A minibinder against chemotaxis protein CheW

The starting design is a helical minibinder of 89 residues: NSRRRARLSSRNVRQLRFLIGLASPDSDPEIRQQLERIFRVIVSNPDASISELIDRLREAADKNDYPEGIRDFVELMIELLEEIAADQQ

Its target is CheW from Gammaproteobacteria: MRTNGIVYRINNTLCATVTSEVSEVIQNAKAQSVPLTRPWLSGVIHVRGSIIPVTDFEAFINEQKGSAPEQVAPVPNDRSSNAIIIFNQDNWAYGIKISHILGLQNFEIDEIPDDVVLPNNLSDLREIVTGTATIYGEKAYLLSLPKLTNIRAFMQPHHF

Backbone model:
Amino acid sequence: MRTNGIVYRINNTLCATVTSEVSEVIQNAKAQSVPLTRPWLSGVIHVRGSIIPVTDFEAFINEQKGSAPEQVAPVPNDRSSNAIIIFNQDNWAYGIKISHILGLQNFEIDEIPDDVVLPNNLSDLREIVTGTATIYGEKAYLLSLPKLTNIRAFMQPHHF
Amino acid sequence: NSRRRARLSSRNVRQLRFLIGLASPDSDPEIRQQLERIFRVIVSNPDASISELIDRLREAADKNDYPEGIRDFVELMIELLEEIAADQQ
Repeated sequence: MRTNGIVYRINNTLCATVTSEVSEVIQNAKAQSVPLTRPWLSGVIHVRGSIIPVTDFEAFINEQKGSAPEQVAPVPNDRSSNAIIIFNQDNWAYGIKISHILGLQNFEIDEIPDDVVLPNNLSDLREIVTGTATIYGEKAYLLSLPKLTNIRAFMQPHHF
Repeated sequence: NSRRRARLSSRNVRQLRFLIGLASPDSDPEIRQQLERIFRVIVSNPDASISELIDRLREAADKNDYPEGIRDFVELMIELLEEIAADQQ
């Protein structure tokens, strides 16, 4: 099955989200910090009358893995690569901040969820993985971002 | 002009309520109560303009000895209210 998706990286892992699940992509937006929340909540943005919470996806993933040392990807200080993917779920908009958006691609789905062996980077995100594909000659993991709202930690960014 | 008459929509109110929820700790009822008190400024004045709501939030911040995190939250709400009002021009 072929589909269209937005391709991006989480740390060094290639990922994609099908375009039917994306409302828009906003580049170079800076979230306003929300006091009393976890560092992985970048803050909120105001877009056409909507207040949208924005999650730093790498920071969220790293916190879910606990305090074990992680490979720290050397990320160039290139703020032009920062983008926010907006998705809707249950009449709410959510933003996911991604440091490396690679673009739109058409690809074929190679594996379905039950067959996928997850890299360590995505080990806590099994629930949102919908398959794999080969994109740019590399294995990519398909993520359904709206399913993040089923993850309790994602929905509870308060500082605790 | 329209800046003086700008009002929050019911959707804006629900979004501000959602924002309060993001910061409200389960384990700290004093912080939760203070955030709820701030939100009550919004919901207790359904006919107020955004400008009037901002004035009331600043007045509450001046009269109360809020912890720094709560005071910073009030400033965030004021900034968001100003952006919402600007969009209605």

Every structure and every effect on binding described here comes from computation, not experiment. Target residues are introduced with "CheW"; all others belong to the binder.

Two helices form most of the starting interface. On helix 1, Q15, L16, F18 and L19 cover a largely hydrophobic patch including CheW V34, V44, I51, P53 and W92. Helix 4 runs alongside, from CheW P35 to H46. Each round mutates the working design, the best so far, and only improvements are carried forward.

Round 1. I84, on helix 4, rests against CheW H46. Does I84->T improve or worsen predicted binding?

Prediction: It worsens it. Threonine only grazes CheW H46, and D87 loses its contact there too. The smaller, more polar side chain probably covers this spot less well.

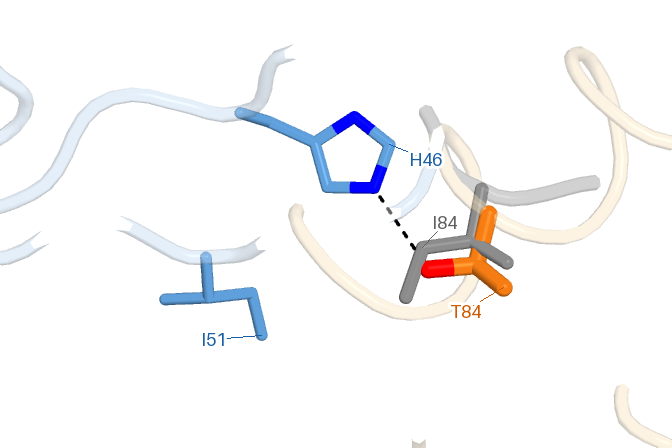
I84->T beside CheW H46 and I51, with the old side chain gray, the new one orange and target residues blue. Here and below, any dashes link polar atoms that lie close in one sampled model; the description keeps to bonds found in a majority of the models.

Round 2. L22, ending helix 1, touches CheW P157 and shares a backbone hydrogen bond with CheW H158. Does L22->V make this a weaker binder in the model?

Prediction: Yes, weaker. Valine reaches CheW T37, L41 and P157, but the hydrogen bond goes and L19 leaves CheW V34. In this pose, fitting the shorter branched residue seems to cost contacts elsewhere.

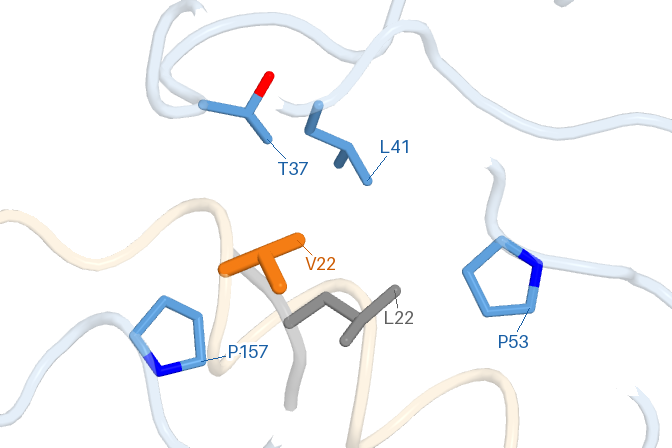
L22->V among CheW T37, L41, P53 and P157.

Round 3. R11, on helix 1, just brushes CheW S50. Following R11->P, how does computed binding compare with the working design's?

Prediction: It is worse. Proline makes no lasting contact. Since it lacks a backbone NH, it probably disturbs the helix.

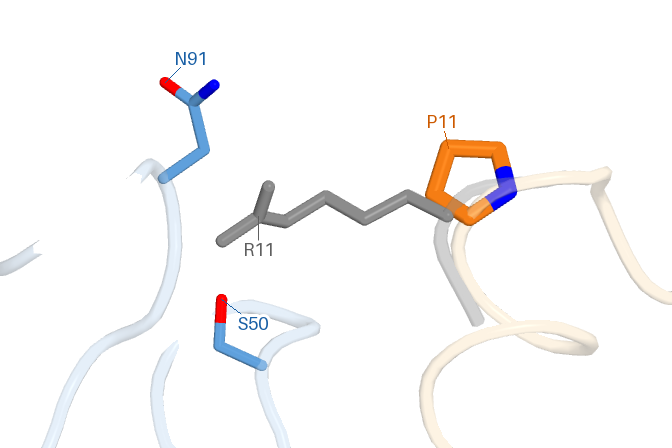
R11->P near CheW S50 and N91.

Round 4. A23, in the loop after helix 1, lightly touches CheW V34 through T37 and H158. How is predicted binding affected by A23->R?

Prediction: Very negatively. Arginine merely skims CheW Q156, and L22 loses CheW P157 and H158. There may be too little room for so long a side chain.

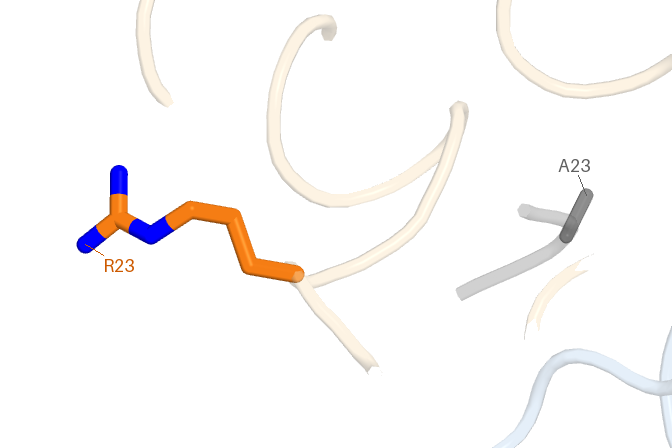
A23->R, with the old binder laid onto the new pose.

Round 5. I31, on helix 2, grazes CheW L36, while D72 and I84, on helix 4, meet CheW P35 and H46 respectively. Are I31->V, D72->L and I84->E together expected to make the binder stick better?

Prediction: No, binding gets worse. V31 settles against CheW L36 and L72 keeps CheW P35, but E84 hardly reaches CheW H46 or I51. Losing hydrophobic bulk at 84 may be responsible, as in round 1, though the mutations are not separated.

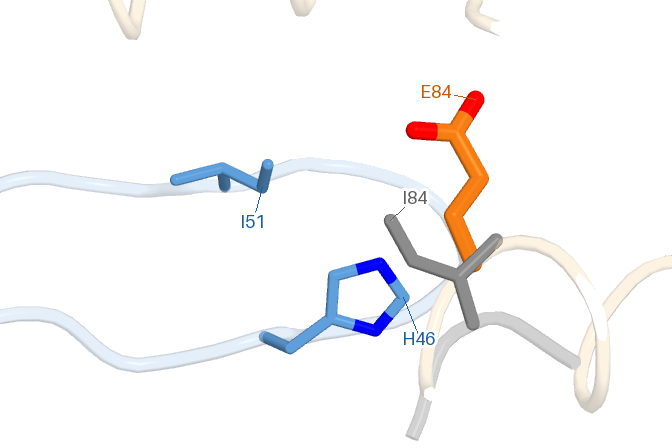
I84->E beside CheW H46 and I51.

Round 6. E83, on helix 4, lies against CheW H46. Does E83->P improve or worsen modelled binding?

Prediction: It worsens it greatly. Proline still touches CheW H46, but N12 and L22 lose hydrogen bonds to the target. A distorted helix 4 could explain such distant losses.

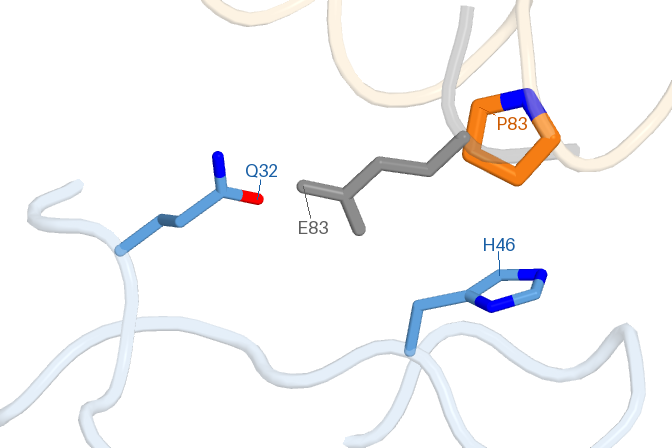
E83->P near CheW Q32 and H46.

Round 7. Q15, on helix 1, contacts CheW S50, I51 and W92. Does Q15->S weaken predicted binding?

Prediction: No, it strengthens it, and S15 enters the working design. Serine hydrogen-bonds to CheW W92 and the CheW I51 backbone. The pose shifts, and R11 engages CheW N88, N91 and W92. A small polar residue probably lets helix 1 sit closer, outweighing the contacts lost elsewhere.

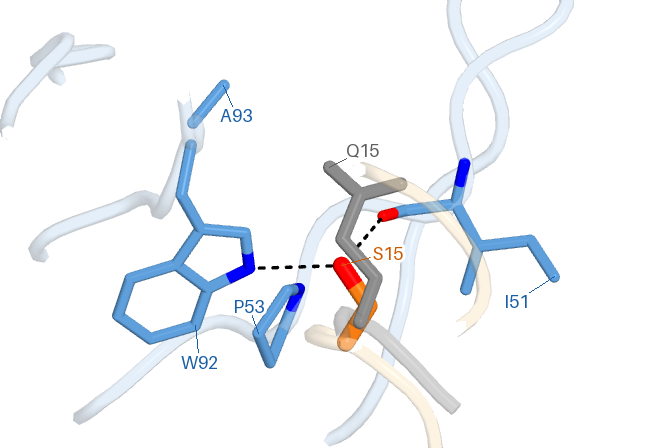
Q15->S among CheW I51, P53, W92 and A93, with the old binder laid onto the new pose.

Round 8. F18 now nestles among CheW P53, W92, F154 and M155. On helix 4, L80 touches CheW V44 and I51, and I84 touches CheW I51. Following F18->Y, L80->I and I84->A, how does computed binding compare with the working design's?

Prediction: It is worse. Y18 hydrogen-bonds to the CheW F154 backbone, I80 adds CheW H46, and A84 keeps CheW I51. However, D87 loses its hydrogen bond to CheW H46. Thinner packing at 84 is a plausible but unisolated cause.

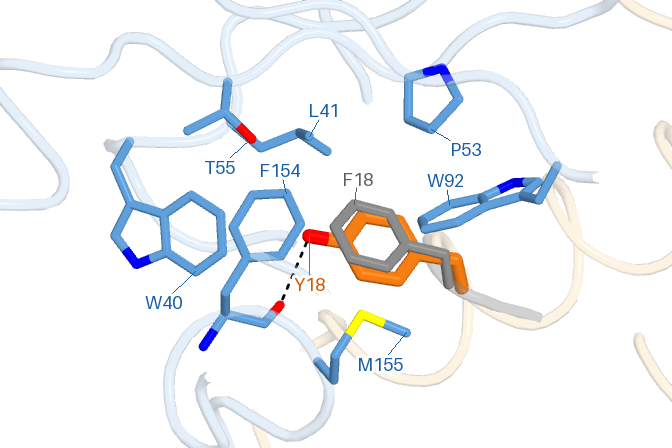
F18->Y among CheW P53, W92, F154 and M155.

Round 9. G21, on helix 1, brushes CheW P157 and H158. L22 contacts CheW W40, L41, P157 and the R38 backbone, and R32, on helix 2, leans on CheW H158. How is predicted binding affected by G21->E, L22->V and R32->W?

Prediction: It isn't, really, so none is kept. E21 makes only glancing contacts, V22 retains leucine's partners and adds CheW T37, and W32 hydrogen-bonds to CheW H158 while A23 stops doing so. Gains and losses may cancel.

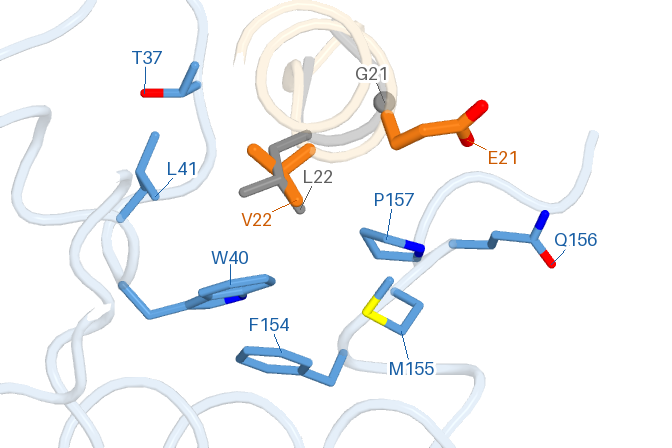
L22->V and G21->E near CheW T37, W40, L41 and P157.

Round 10. R11 now hydrogen-bonds to CheW N88 and N91 and lies along CheW W92. Is R11->Q expected to make the binder stick better?

Prediction: No, binding gets worse. Glutamine bonds instead to the backbone of CheW I51 and A93. Arginine's reach and multiple hydrogen-bond donors apparently suit the two asparagines better.

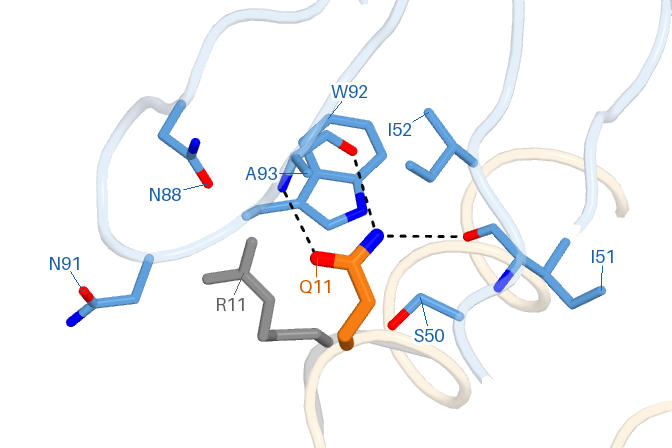
R11->Q among CheW I51, N88, N91, W92 and A93.

Round 11. On helix 1, L19 sits against CheW L41 and V44, I20 has no stable partner, and G21 skims CheW P157 and H158. Do L19->Y, I20->L and G21->N improve or worsen modelled binding?

Prediction: They worsen it greatly. The binder cannot be placed reliably, so no contacts explain the result. One guess is that tyrosine crowds leucine's hydrophobic site.

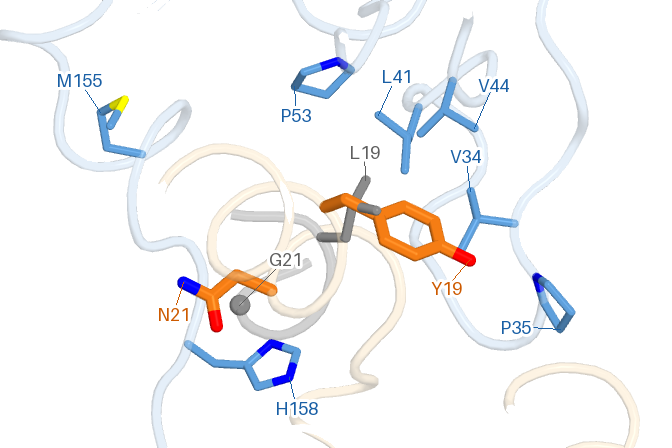
L19->Y and G21->N laid onto the earlier design's pose, near CheW V34, L41, V44 and H158.

Round 12. R14, on helix 1, hydrogen-bonds to the CheW D90 backbone and flanks CheW W92. Does R14->P make this a weaker binder in the model?

Prediction: Yes, far weaker. Proline keeps CheW W92 but loses the hydrogen bond, the pose shifts, and R11 lets go of CheW N88, N91 and W92. Helix disruption is again likely.

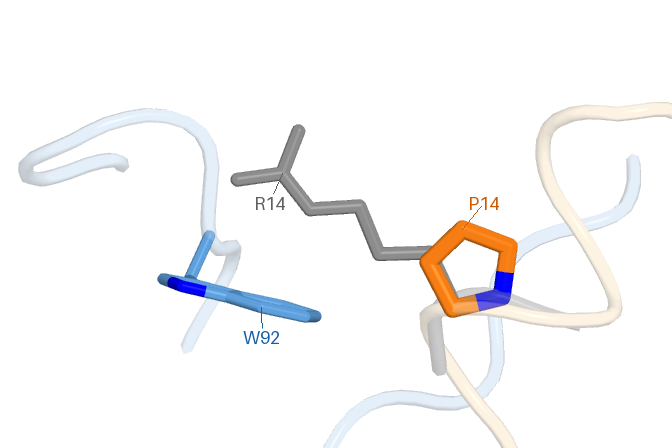
R14->P beside CheW W92, with the old binder laid onto the new pose.

Round 13. R32 touches CheW H158, while on helix 4, L76 covers CheW Q32 and V34, and L80 covers CheW V44 and I51. Following R32->E, L76->Q and L80->K, how does computed binding compare with the working design's?

Prediction: It is far worse, and no dependable binding arrangement emerges. Placing lysine's charge against hydrophobic residues may be costly, but any of the three could contribute.

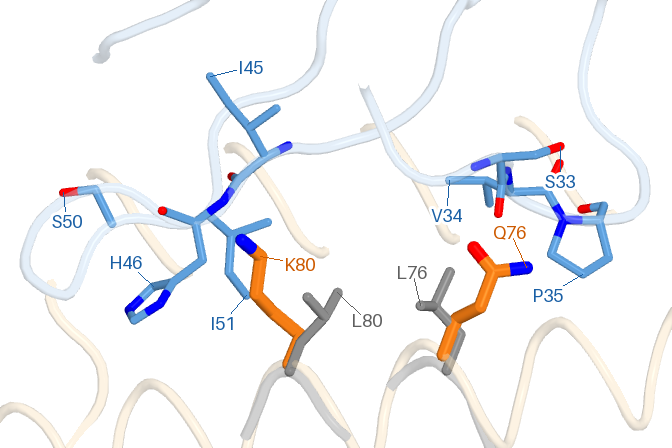
L76->Q and L80->K laid onto the earlier design's pose, near CheW V34, P35, H46 and I51.

Round 14. F18 sits among CheW P53, W92, F154 and M155. How is predicted binding affected by F18->Y alone?

Prediction: Hardly at all, and F18 stays. Tyrosine trades packing against CheW F154 for a hydrogen bond to its backbone. Either ring seems to serve, which points to the helix 4 mutations as the liability in round 8.

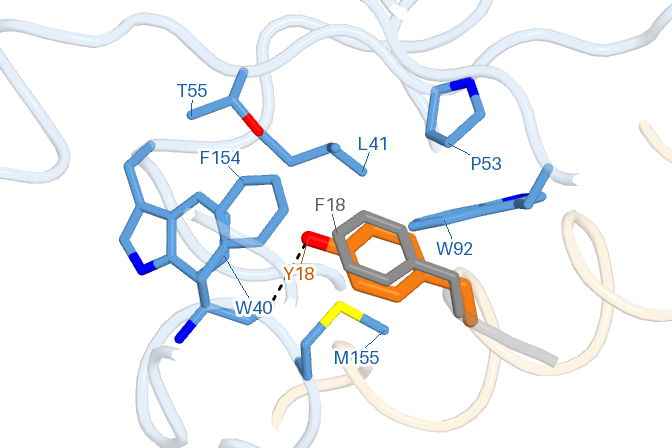
F18->Y surrounded by CheW P53, W92, F154 and M155.

Round 15. G21 grazes CheW P157 and H158, L22 meets CheW R38, W40, L41 and P157, and L76 covers CheW Q32 and V34. Are G21->D, L22->V and L76->T expected to make the binder stick better?

Prediction: Yes, binding improves, and all three are kept. D21 rests against CheW H158 and bonds to it through its own backbone. V22 adds CheW T37, T76 contacts CheW V34 and P35, and A23 gains CheW L36. A closer fit to this target loop may help, though no single mutation can be credited.

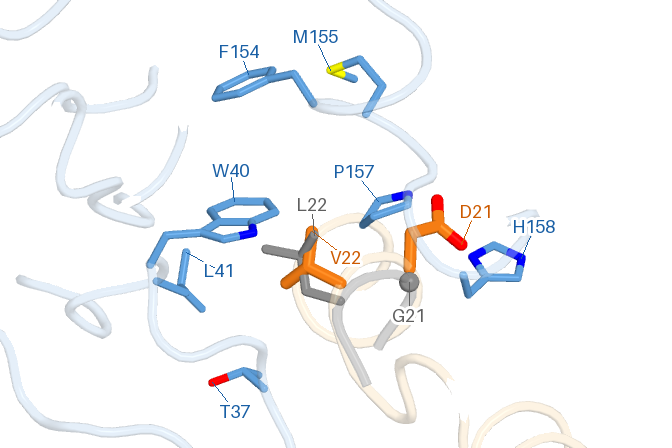
L22->V and G21->D near CheW T37, W40, L41, P157 and H158.

The best design carries Q15->S, G21->D, L22->V and L76->T. Its modelled interface is confident, and it is predicted to bind far better than the start. Its sequence is: NSRRRARLSSRNVRSLRFLIDVASPDSDPEIRQQLERIFRVIVSNPDASISELIDRLREAADKNDYPEGIRDFVETMIELLEEIAADQQ

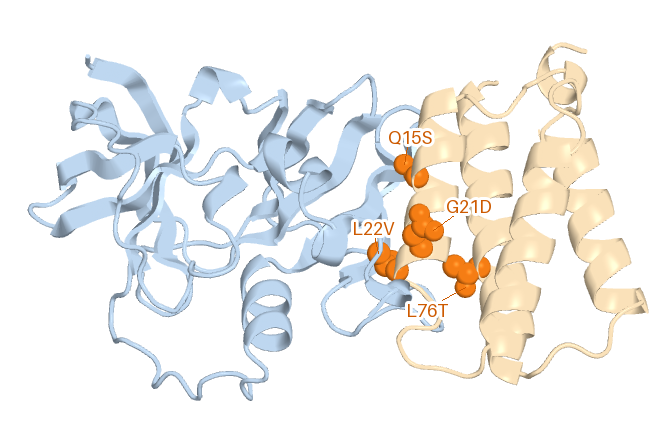
The final complex, with CheW pale blue, the binder pale orange and side chains that differ from the start as orange spheres.

The predictions favor a binder whose helix 1 carries the interface. That means a small hydrogen-bonding residue at 15 beside CheW I51 and W92, arginines at 11 and 14 reaching the CheW N88 to W92 turn, an aromatic ring at 18 and leucine at 19. Helix 4 does best with substantial hydrophobic side chains at 80 and 84, over CheW V44 and I51. D21, V22 and T76 are favored as a set alongside S15, although V22 alone weakens the starting design's predicted binding.

The predictions disfavor proline in either interface helix, a bulky arginine at 23, and smaller or polar residues at 84. Tyrosine at 19 and charge at 80 are also suspect, though each appears only in combination with other mutations.